Designing an antibody Fv against the molybdopterin synthase sulfur carrier subunit

The target was the sulfur carrier subunit of molybdopterin synthase, a small protein of molybdenum cofactor biosynthesis. The site comprised a largely hydrophobic strand surface, neighbouring loops and the C-terminal tail. All structures and binding changes were computed predictions, with nothing measured at the bench.

Target sequence: MKSGYLILLLYFASAHTYTGKSEDAVPGPMTVSKLFPYLEEKYPGFRKKVLGSCALSVNLDYVDLAEDSEREIQNGDEVGIIPPVSSG

Starting Fv: VH: QLQLQESGPGLVKPSETLTLTCTVSGGPVSNEYYFQVWIRQPPGKGLEWIGHIYPRGITAYNPSLKSRVTVSVDTSKNQFSLKLNSVAATDTALYYCARLGGLDDGLVFDIWGQGTLVTVSS VL: QSALTQPASVSGSPGQSITISCTGTSSDILKDNDVSWYQQHPGKAPELMIYKDSNRPSGVSDRFSGSKSGNTASLTISGLQAEDEADYYCSSLLKNMTWVFGGGTKLTVL

Folding the sequences together gives this model.
């Protein structure tokens, strides 16, 4: 569950469905602004289908993608990808 | 046919901690498509969102209450709870648990409990 | 107190139309955020009437309509009926998954 050397991503709801995974480990550090481009490269179409409407959490606290865009996510951090809407 | 039912004390003394529990029936309390929510309404006044909890313990709280409030989940009992510390008379209210879920790419409070009145009085 | 302002009360006669407003206290609040409306009868929990500014959930009368222009949302009730007498709340989701309700509007049917 926790990786001291990598960022732990948690995929909820439609993010879980799109990736086929409940979690992922990805290299950091990286800023919030770089996370979605990284995930798009790993899962083509992810930004358009899922990430465009997601809330994001870092270590259980919500972050704002615009205001916190330069916040650095460290290795060992836990990041939640939380789509607020289910398409059923 | 998911249902929510609040339970807890009707009377709490000032400076003590209020603990309320919401029992979920007809579905699991932990679900990646929904948020479990607390909302209150002081007598004769409007609705006030308190906070919510999402799977893995991800929470958001009303900034005016954040220093005193904790929302938690007990999956073994299929319940979620509100703890409000250091209560005062202004915390007297009807307390609702509710579910926040998706409707056509929007989020709405779609299921509400019946509410439980909590009075803070000596 | 609330980031959303509603009139405290409105009134109308049976058969008339009325409108309840909901305005953000800062000029940007409702421009970028969806508005929902809830009806609450005395002693009952609120019920969803409008979501995403103008959509009606199944089972809600087409006498209820919602709209938004800039930072002001409106709930309009046409063909006013006695059972429409209730409190009405607007609500919106703000940054960091925080929610706000308007102060509520008491509708009286005369």
């Amino acid at each position: 569950m926790k990786s001291g050397y990598l960022i732990l991503l948690l995929y909820f709801a439609s993010a879980h469905t799109y990736t086929g995974k409940s979690e992922d480990a990805v290299p950091g550090p990286m800023t919030v602004s770089k996370l979605f481009p990284y995930l798009e490269e790993k899962y083509p179409g992810f930004r358009k289908k899922v990430l465009g409407s997601c809330a994001l959490s870092v270590n259980l606290d919500y972050v704002d993608l615009a205001e916190d865009s330069e916040r650095e996510i460290q290795n060992g951090d836990e990041v939640g990808i939380i789509p607020p809407v289910s398409s059923g | 046919q998911l249902q929510l039912q609040e339970s807890g004390p009707g009377l709490v003394k000032p400076s003590e901690t209020l603990t309320l529990t919401c029992t979920v029936s007809g579905g699991p309390v932990s679900n990646e498509y929904y948020f479990q929510v607390w909302i209150r309404q002081p007598p004769g006044k409007g609705l006030e969102w308190i906070g919510h909890i999402y799977p893995r313990g991800i929470t958001a709280y009303n900034p005016s209450l954040k220093s005193r409030v904790t929302v938690s989940v007990d999956t073994s009992k299929n319940q979620f709870s509100l703890k409000l510390n250091s209560v005062a008379a202004t915390d007297t209210a009807l307390y609702y648990c509710a579910r926040l879920g998706g409707l056509d790419d929007g989020l709405v409070f779609d299921i509400w409990g019946q509410g439980t009145l909590v009075t803070v009085s000596s | 107190q609330s980031a959303l302002t509603q009139p405290a009360s409105v009134s109308g006669s049976p058969g008339q139309s009325i409108t309840i407003s909901c305005t953000g206290t800062s000029s940007d609040i409702l421009k970028d955020n969806d508005v929902s409306w809830y009806q609450q009868h005395p002693g009952k929990a609120p019920e969803l009437m409008i979501y995403k500014d103008s959509n009606r959930p199944s089972g809600v009368s087409d006498r209820f309509s919602g709209s938004k222009s800039g930072n002001t949302a409106s709930l309009t009730i046409s063909g006013l009926q006695a059972e429409d007498e209730a409190d009405y709340y607007c609500s919106s989701l703000l940054k960091n998954m925080t929610w706000v309700f308007g102060g509520g509007t008491k509708l009286t049917v005369l």

H: and L: mark the binder's heavy and light chains, each numbered sequentially; unprefixed residues belong to the target. Initially, CDR-H1 and CDR-H2 covered Phe12, Ala13, Tyr62 and Ile82, CDR-H3 reached Pro84, and CDR-L3 met Ala55, Tyr62, Asp64 and Glu67.

1. The first step made H:E32D + H:Y34S + H:L107W + L:L93I. H:Glu32 lay against Phe12 and hydrogen-bonded to the Ala13 backbone, H:Leu107 touched Pro84, and the others lacked steady contacts. The variant ranked higher and became the current lead. H:Asp32 preserved its predecessor's contacts, while H:Trp107 spread across Ala55, Ile82 and Pro84. The broad indole plausibly buried more hydrophobic surface, although no substitution was isolated and H:His52 lost its hydrogen bond to Tyr62.

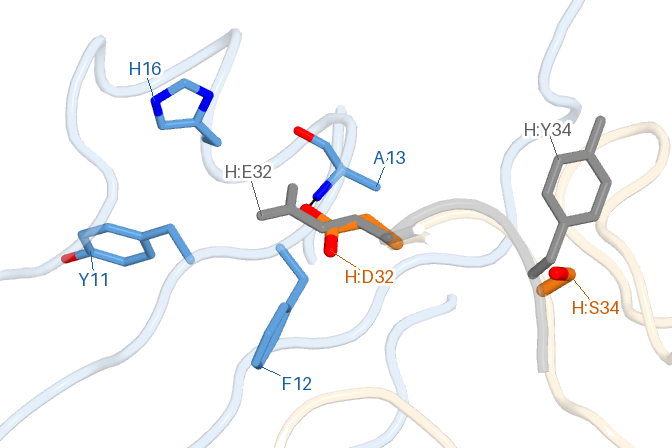
H:E32D and H:Y34S are shown with Phe12, Ala13 and His16, with old side chains gray, new ones orange and target residues blue. Each close-up shows one of several predicted models, with close polar atoms joined by dashes; the description keeps to bonds found in a majority of the models.

2. H:R56Y + H:G102M replaced an arginine that contacted Leu10 and Phe12 and formed a salt bridge with Glu78, and a glycine that grazed Pro84, Val85 and Ser86. Predicted binding weakened sharply, and the complex could not be modelled reliably. Tyrosine cannot supply the charge pairing, and methionine may have crowded the tail.

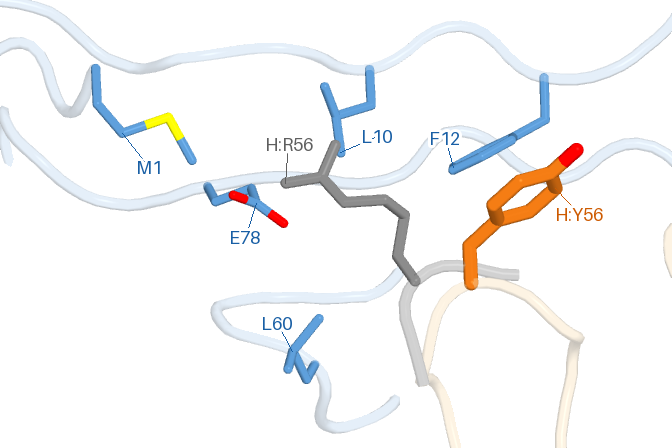
H:R56Y is overlaid on the earlier pose beside Leu10, Phe12 and Glu78.

3. In H:F35R + H:G102D, the original phenylalanine lightly touched Tyr62 and Ile82, and the glycine bordered the target's tail. This was a far poorer predicted binder, with no dependable placement. Burying new charges near hydrophobic residues probably cost more than it returned.

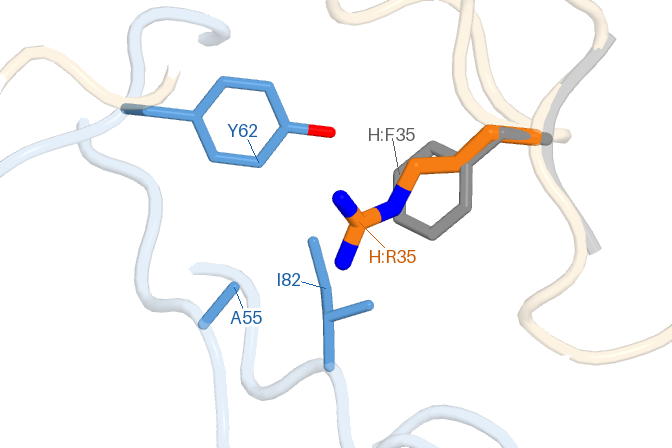
H:F35R is superimposed on the earlier pose near Ala55, Tyr62 and Ile82.

4. Next came H:Y33M + H:G102L + L:N96I + L:M97L. H:Tyr33 contacted Ala13, Val85 and Ser87, H:Gly102 skirted the tail, and both light-chain residues met Tyr62, with L:Met97 also reaching Ala55. The design ranked far lower. Its geometry was uncertain, but reshaping the surfaces facing both the tail and Tyr62 may have spoiled the fit.

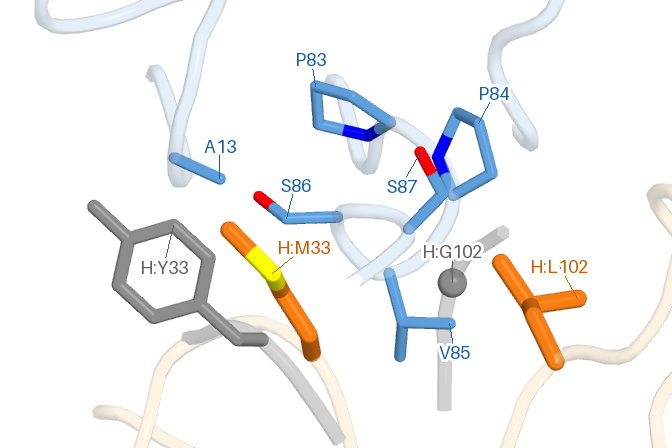
H:Y33M and H:G102L appear with Ala13 and the stretch from Pro83 to Ser87.

5. H:D32E + H:Y33D + H:G102D + H:W107T changed the aspartate at Phe12 and Ala13, the tyrosine and glycine along the tail, and the tryptophan over Ala55, Ile82 and Pro84. The combination was predicted to weaken binding greatly. H:Glu32 kept the local contacts and H:Asp102 met Val85 and Ser86, but H:Asp33 merely brushed Val85, H:Thr107 reached only Val85, and the Glu78 salt bridge disappeared. Lost aromatic coverage was a likely contributor.

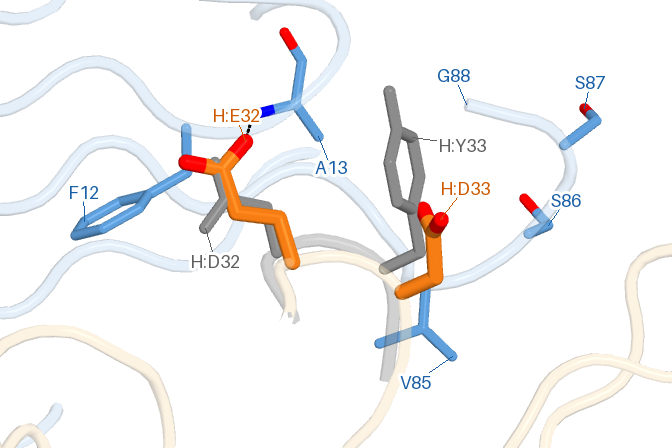
H:D32E and H:Y33D are drawn with Phe12, Ala13 and Val85 through Gly88.

6. This step combined H:R56W + H:I58V + H:G102V + H:D105N. H:Arg56 paired with Glu78, H:Ile58 rested against Ser57, Leu60 and Tyr62, and both CDR-H3 residues grazed Pro84. The variant ranked far below the current lead and gave no trustworthy structure. As in step 2, it removed the arginine's charge and added bulk at H:102, either of which could have mattered.

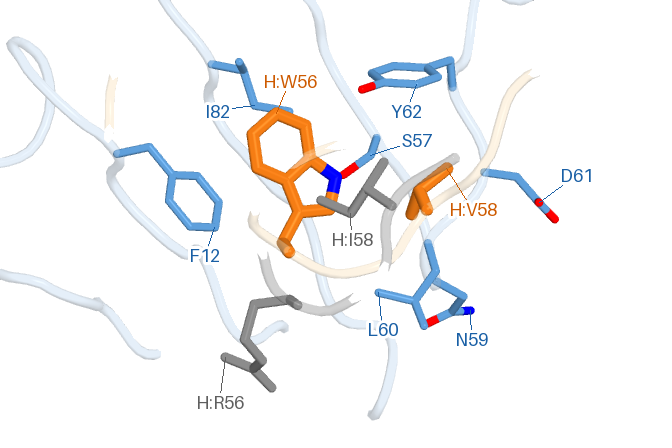
H:R56W and H:I58V are laid onto the earlier pose near Phe12, Ser57, Leu60 and Tyr62.

7. Before H:D32L + H:Y54N + H:R99L + H:D105I, H:Asp32 bonded to the Ala13 backbone and H:Tyr54 lay against Phe12 and Ile82. H:Arg99 faintly touched Ser87, as H:Asp105 did Ser53 and Pro84. A much poorer predicted binder resulted, its orientation unresolved. Leucine's side chain cannot hydrogen-bond and asparagine offers little hydrophobic surface, so the hold around Phe12 may have suffered.

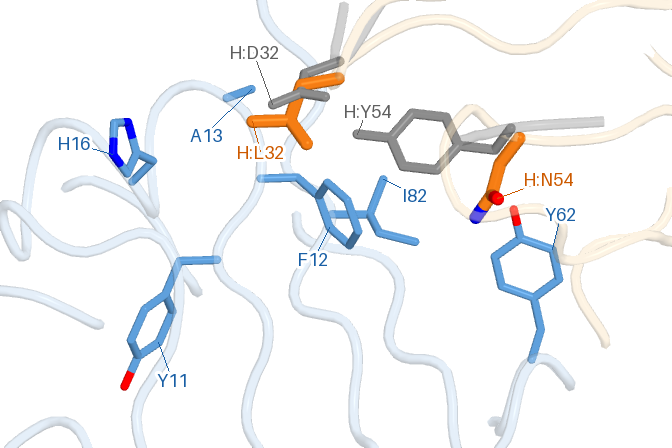
H:D32L and H:Y54N are overlaid on the earlier pose with Phe12, Ala13 and Ile82.

8. H:D32V + H:F35M + H:I58Y + H:G102Y altered the partner of Ala13, the phenylalanine near Ile82, the isoleucine against Leu60 and Tyr62, and the glycine beside the tail. Predicted binding fell steeply, leaving no reliable contacts to inspect. Valine removed a polar anchor, and the tyrosines may have needed more room than was available.

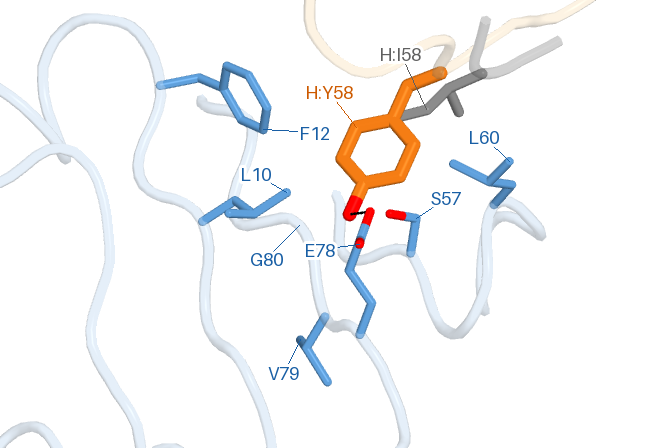
H:I58Y is shown among Phe12, Ser57, Leu60 and Glu78.

9. H:S30L + H:Q36W + H:P55F + H:G106S followed. The first two positions had no steady target contact, while H:Pro55 brushed Phe12 and H:Gly106 brushed Pro84. The set was predicted to strengthen binding and was carried forward. H:Phe55 now rested against Phe12, H:His52 regained its hydrogen bond to Tyr62, H:Gly102 bonded backbone to backbone with Val85, and H:Trp107 reached Cys54. H:Tyr33, however, left Ala13 and Val85. Aromatic packing and a better-seated CDR-H3 were both plausible explanations.

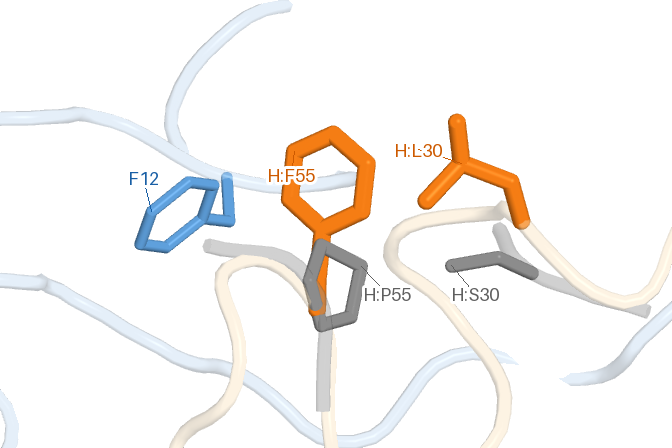
H:P55F and H:S30L appear with Phe12.

10. H:D32E + H:W107T revisited the aspartate at Phe12 and Ala13 and the tryptophan, which now covered Ser53, Cys54, Ala55 and Pro84. The pair ranked far lower. H:Glu32 retained the Ala13 hydrogen bond and added one to His16, whereas H:Thr107 only skimmed Pro84 and Val85. These contacts pointed to the missing indole as the likelier cause, without clearing the glutamate.

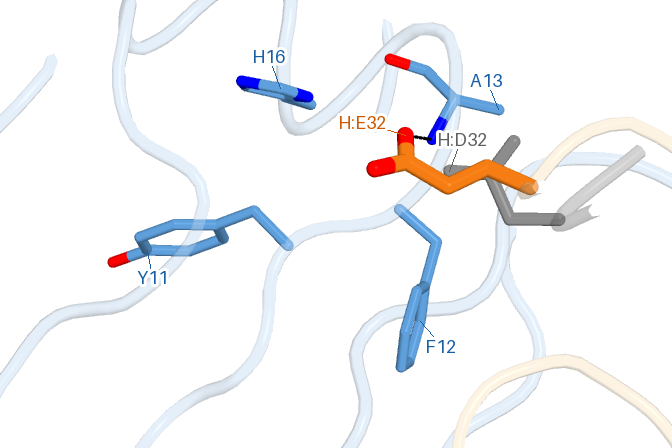
H:D32E is drawn beside Phe12, Ala13 and His16.

11. H:Y54W + H:G102R exchanged the tyrosine on Phe12 and Ile82 and the glycine whose backbone bonded to Val85 and Ser86. Binding was predicted to be much weaker, and no convincing arrangement emerged. Both substitutions added volume where the partners already met, so crowding was a reasonable inference.

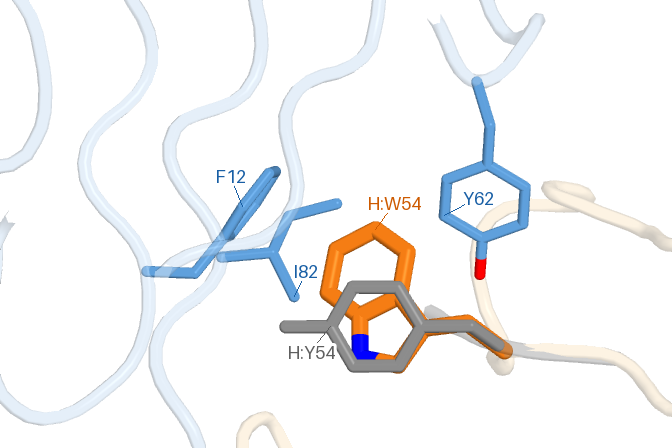
H:Y54W is superimposed on the earlier pose with Phe12, Tyr62 and Ile82.

12. The next step made H:I58L + H:D105N + H:W107S + L:N96T. H:Ile58 contacted Leu60 and Tyr62, H:Asp105 edged the patch covered by H:Trp107, and L:Asn96 touched Tyr62 and bonded to the Asp64 backbone. The design was a far poorer predicted binder and could not be placed with confidence. Serine probably left the tryptophan's patch uncovered, though changes around Tyr62 could also have contributed.

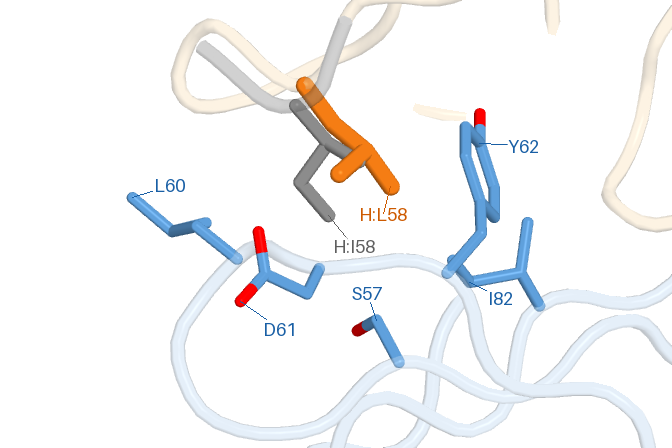
H:I58L appears near Ser57, Leu60 and Tyr62.

13. H:N31S + H:D32E + H:I58L + H:W107D involved an asparagine without steady contacts and the residues facing Ala13, Leu60 and Pro84, respectively. It ranked far below the current lead. H:Glu32 bonded to Ala13 and His16, and H:Leu58 met Ser57, Leu60 and Tyr62. H:Asp107 kept Pro84 and bonded to the Val85 backbone but lost Ser53 through Ala55, while H:Arg56 lost Phe12 and Glu78. The new hydrogen bonds apparently could not repay those losses.

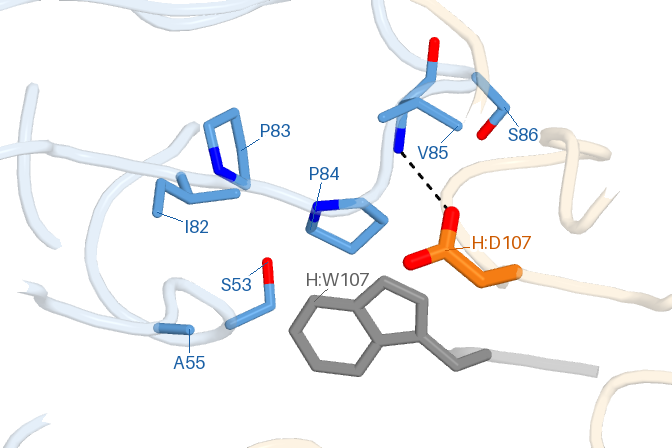
H:W107D is shown with Ser53, Ala55, Pro84 and Val85.

14. H:D32I + H:T59W + H:D105Y + H:W107L replaced the aspartate bonded to Ala13, a threonine grazing Tyr62, and the aspartate and tryptophan near Ser53 and Pro84. Predicted binding dropped greatly, with no dependable model of the complex. Extra hydrophobic residues elsewhere seemingly did not make up for losing the polar anchor and the indole.

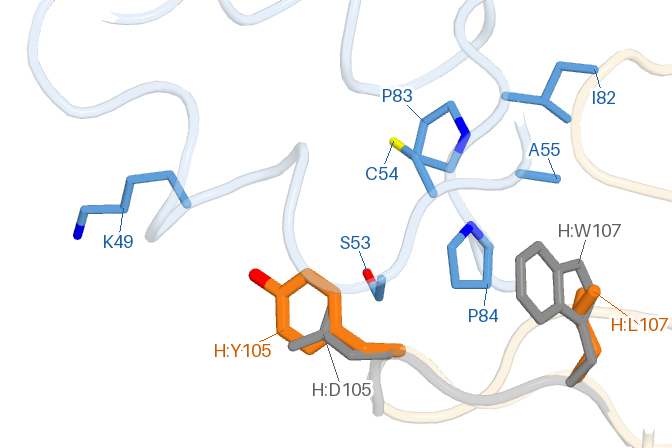
H:W107L and H:D105Y are laid onto the earlier pose near Lys49, Ser53, Ala55 and Pro84.

15. H:L103I + L:W99Q changed two residues with no steady target contact. The variant was a better predicted binder and became the current lead. Neither new residue engaged the target, but H:Tyr33 gained Val85, Ser86 and Gly88. Meanwhile, H:Trp107 left Cys54 and Ala55, and L:Lys95 lost its salt bridge to Glu67. The loops may have shifted indirectly; the contacts alone did not explain the gain.

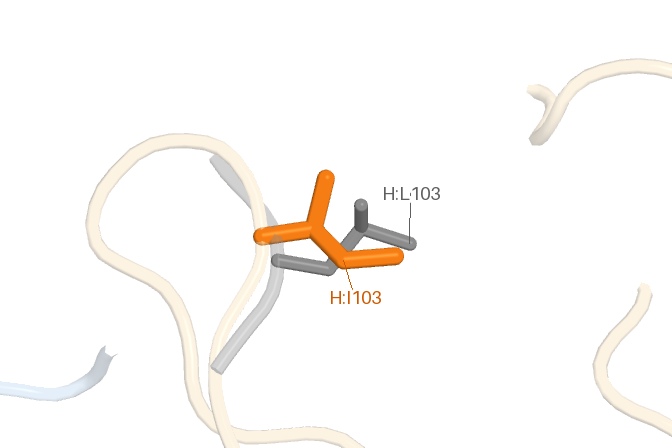
H:L103I is shown with no target residue close enough to draw.

16. In H:G102N + L:M97P, the glycine had bonded through its backbone to Val85 and Ser86, and the methionine had lain against Ala55 and Tyr62. The design ranked far lower, and its placement was uncertain. Asparagine may have disturbed the close approach to the tail, while proline may have distorted CDR-L3 and shortened its reach.

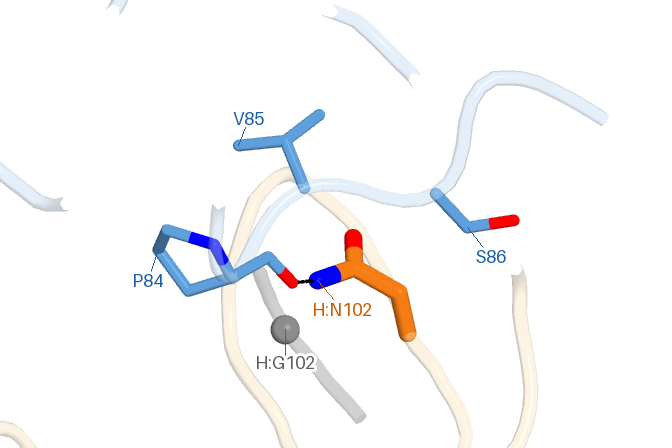
H:G102N appears beside Pro84, Val85 and Ser86.

17. H:F35L + H:H52A + H:W107Y + L:M97F altered three neighbours of Tyr62, including the hydrogen-bonding histidine, and the tryptophan now on Ile82, Pro83 and Pro84. These substitutions were predicted to weaken binding severely. No reliable structure resulted, but disruption around Tyr62 was as plausible a cause as the smaller ring at H:107.

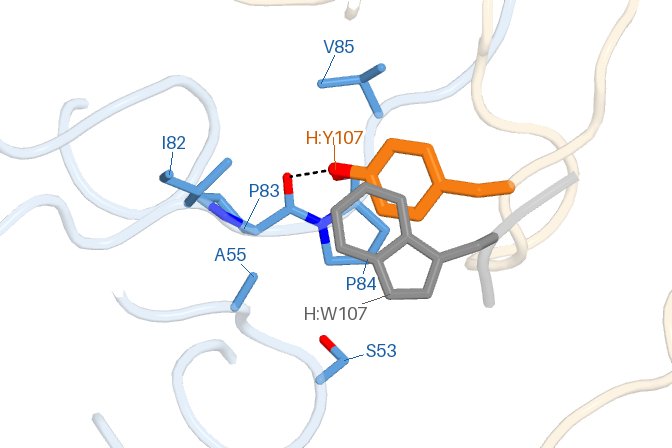
H:W107Y is drawn with Ala55, Ile82, Pro83 and Pro84.

18. H:D32E + H:G102D + H:S106D + L:K95D changed the partner of Ala13, the glycine bonded to the tail, a serine brushing Pro84 and a lysine against Asp64. The result was a far poorer predicted binder. H:Glu32 kept its hydrogen bond, and H:Asp102 bonded to Ser86 but lost the backbone pairing with Val85. H:Asp106 made no steady contact, H:Tyr33 lost Ser86 through Gly88, and L:Asp95 sat near the like-charged Asp64. Repulsion and a loosened tail probably both contributed.

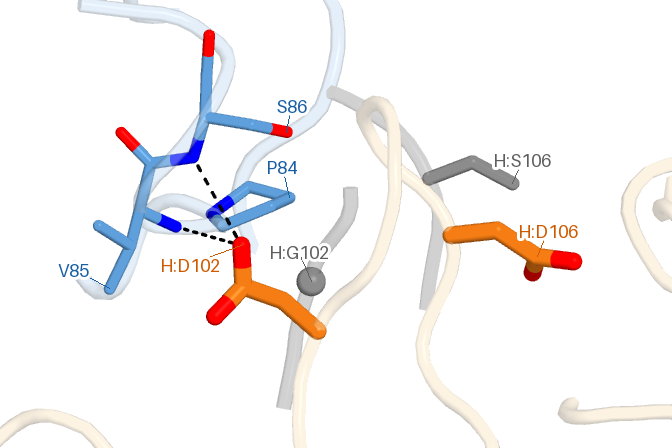
H:G102D and H:S106D are shown with Pro84, Val85 and Ser86.

The best design overall came from step 15 and carried the substitutions of steps 1, 9 and 15. It ranked far higher than the start, and its interface was predicted with confidence.

Final Fv: VH: QLQLQESGPGLVKPSETLTLTCTVSGGPVLNDYSFWVWIRQPPGKGLEWIGHIYFRGITAYNPSLKSRVTVSVDTSKNQFSLKLNSVAATDTALYYCARLGGIDDSWVFDIWGQGTLVTVSS VL: QSALTQPASVSGSPGQSITISCTGTSSDILKDNDVSWYQQHPGKAPELMIYKDSNRPSGVSDRFSGSKSGNTASLTISGLQAEDEADYYCSSILKNMTQVFGGGTKLTVL

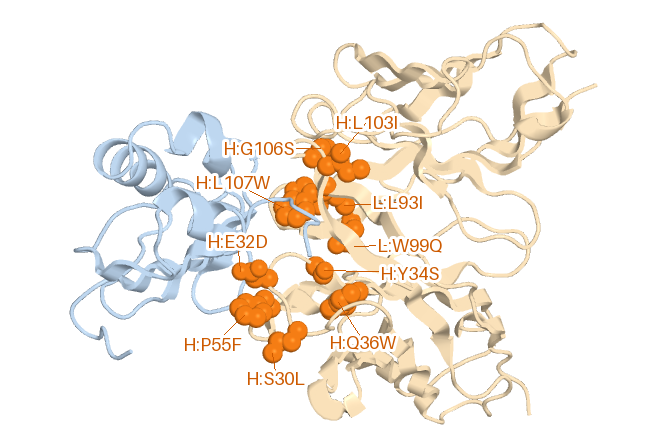
The final complex shows the target in pale blue, the binder in pale orange and side chains differing from the start as orange spheres.

Because substitutions always came in groups, preferences at single positions remained inferences. Around the target's Phe12, the predictions favored aromatic residues at H:54 and H:55, flanked by H:Asp32 bonding to the Ala13 backbone and H:Arg56 pairing with Glu78. Around Tyr62, they favored a hydrophobic enclosure of H:Phe35, H:Ile58, H:Ala60 and L:Met97, with a hydrogen bond from H:His52.

Along the target's C-terminal stretch, they favored a broad tryptophan at H:107 over Ile82 to Pro84, tyrosine at H:33 along Val85 to Gly88, and glycine at H:102 for a close backbone approach, supported by a hydrogen bond from H:Asp110 to Ser86. Every variant that replaced H:Gly102 or H:Trp107 ranked far lower. The predictions therefore argued against adding a side chain at H:102, shrinking H:107, removing the polar anchors, or placing an acidic residue opposite Asp64.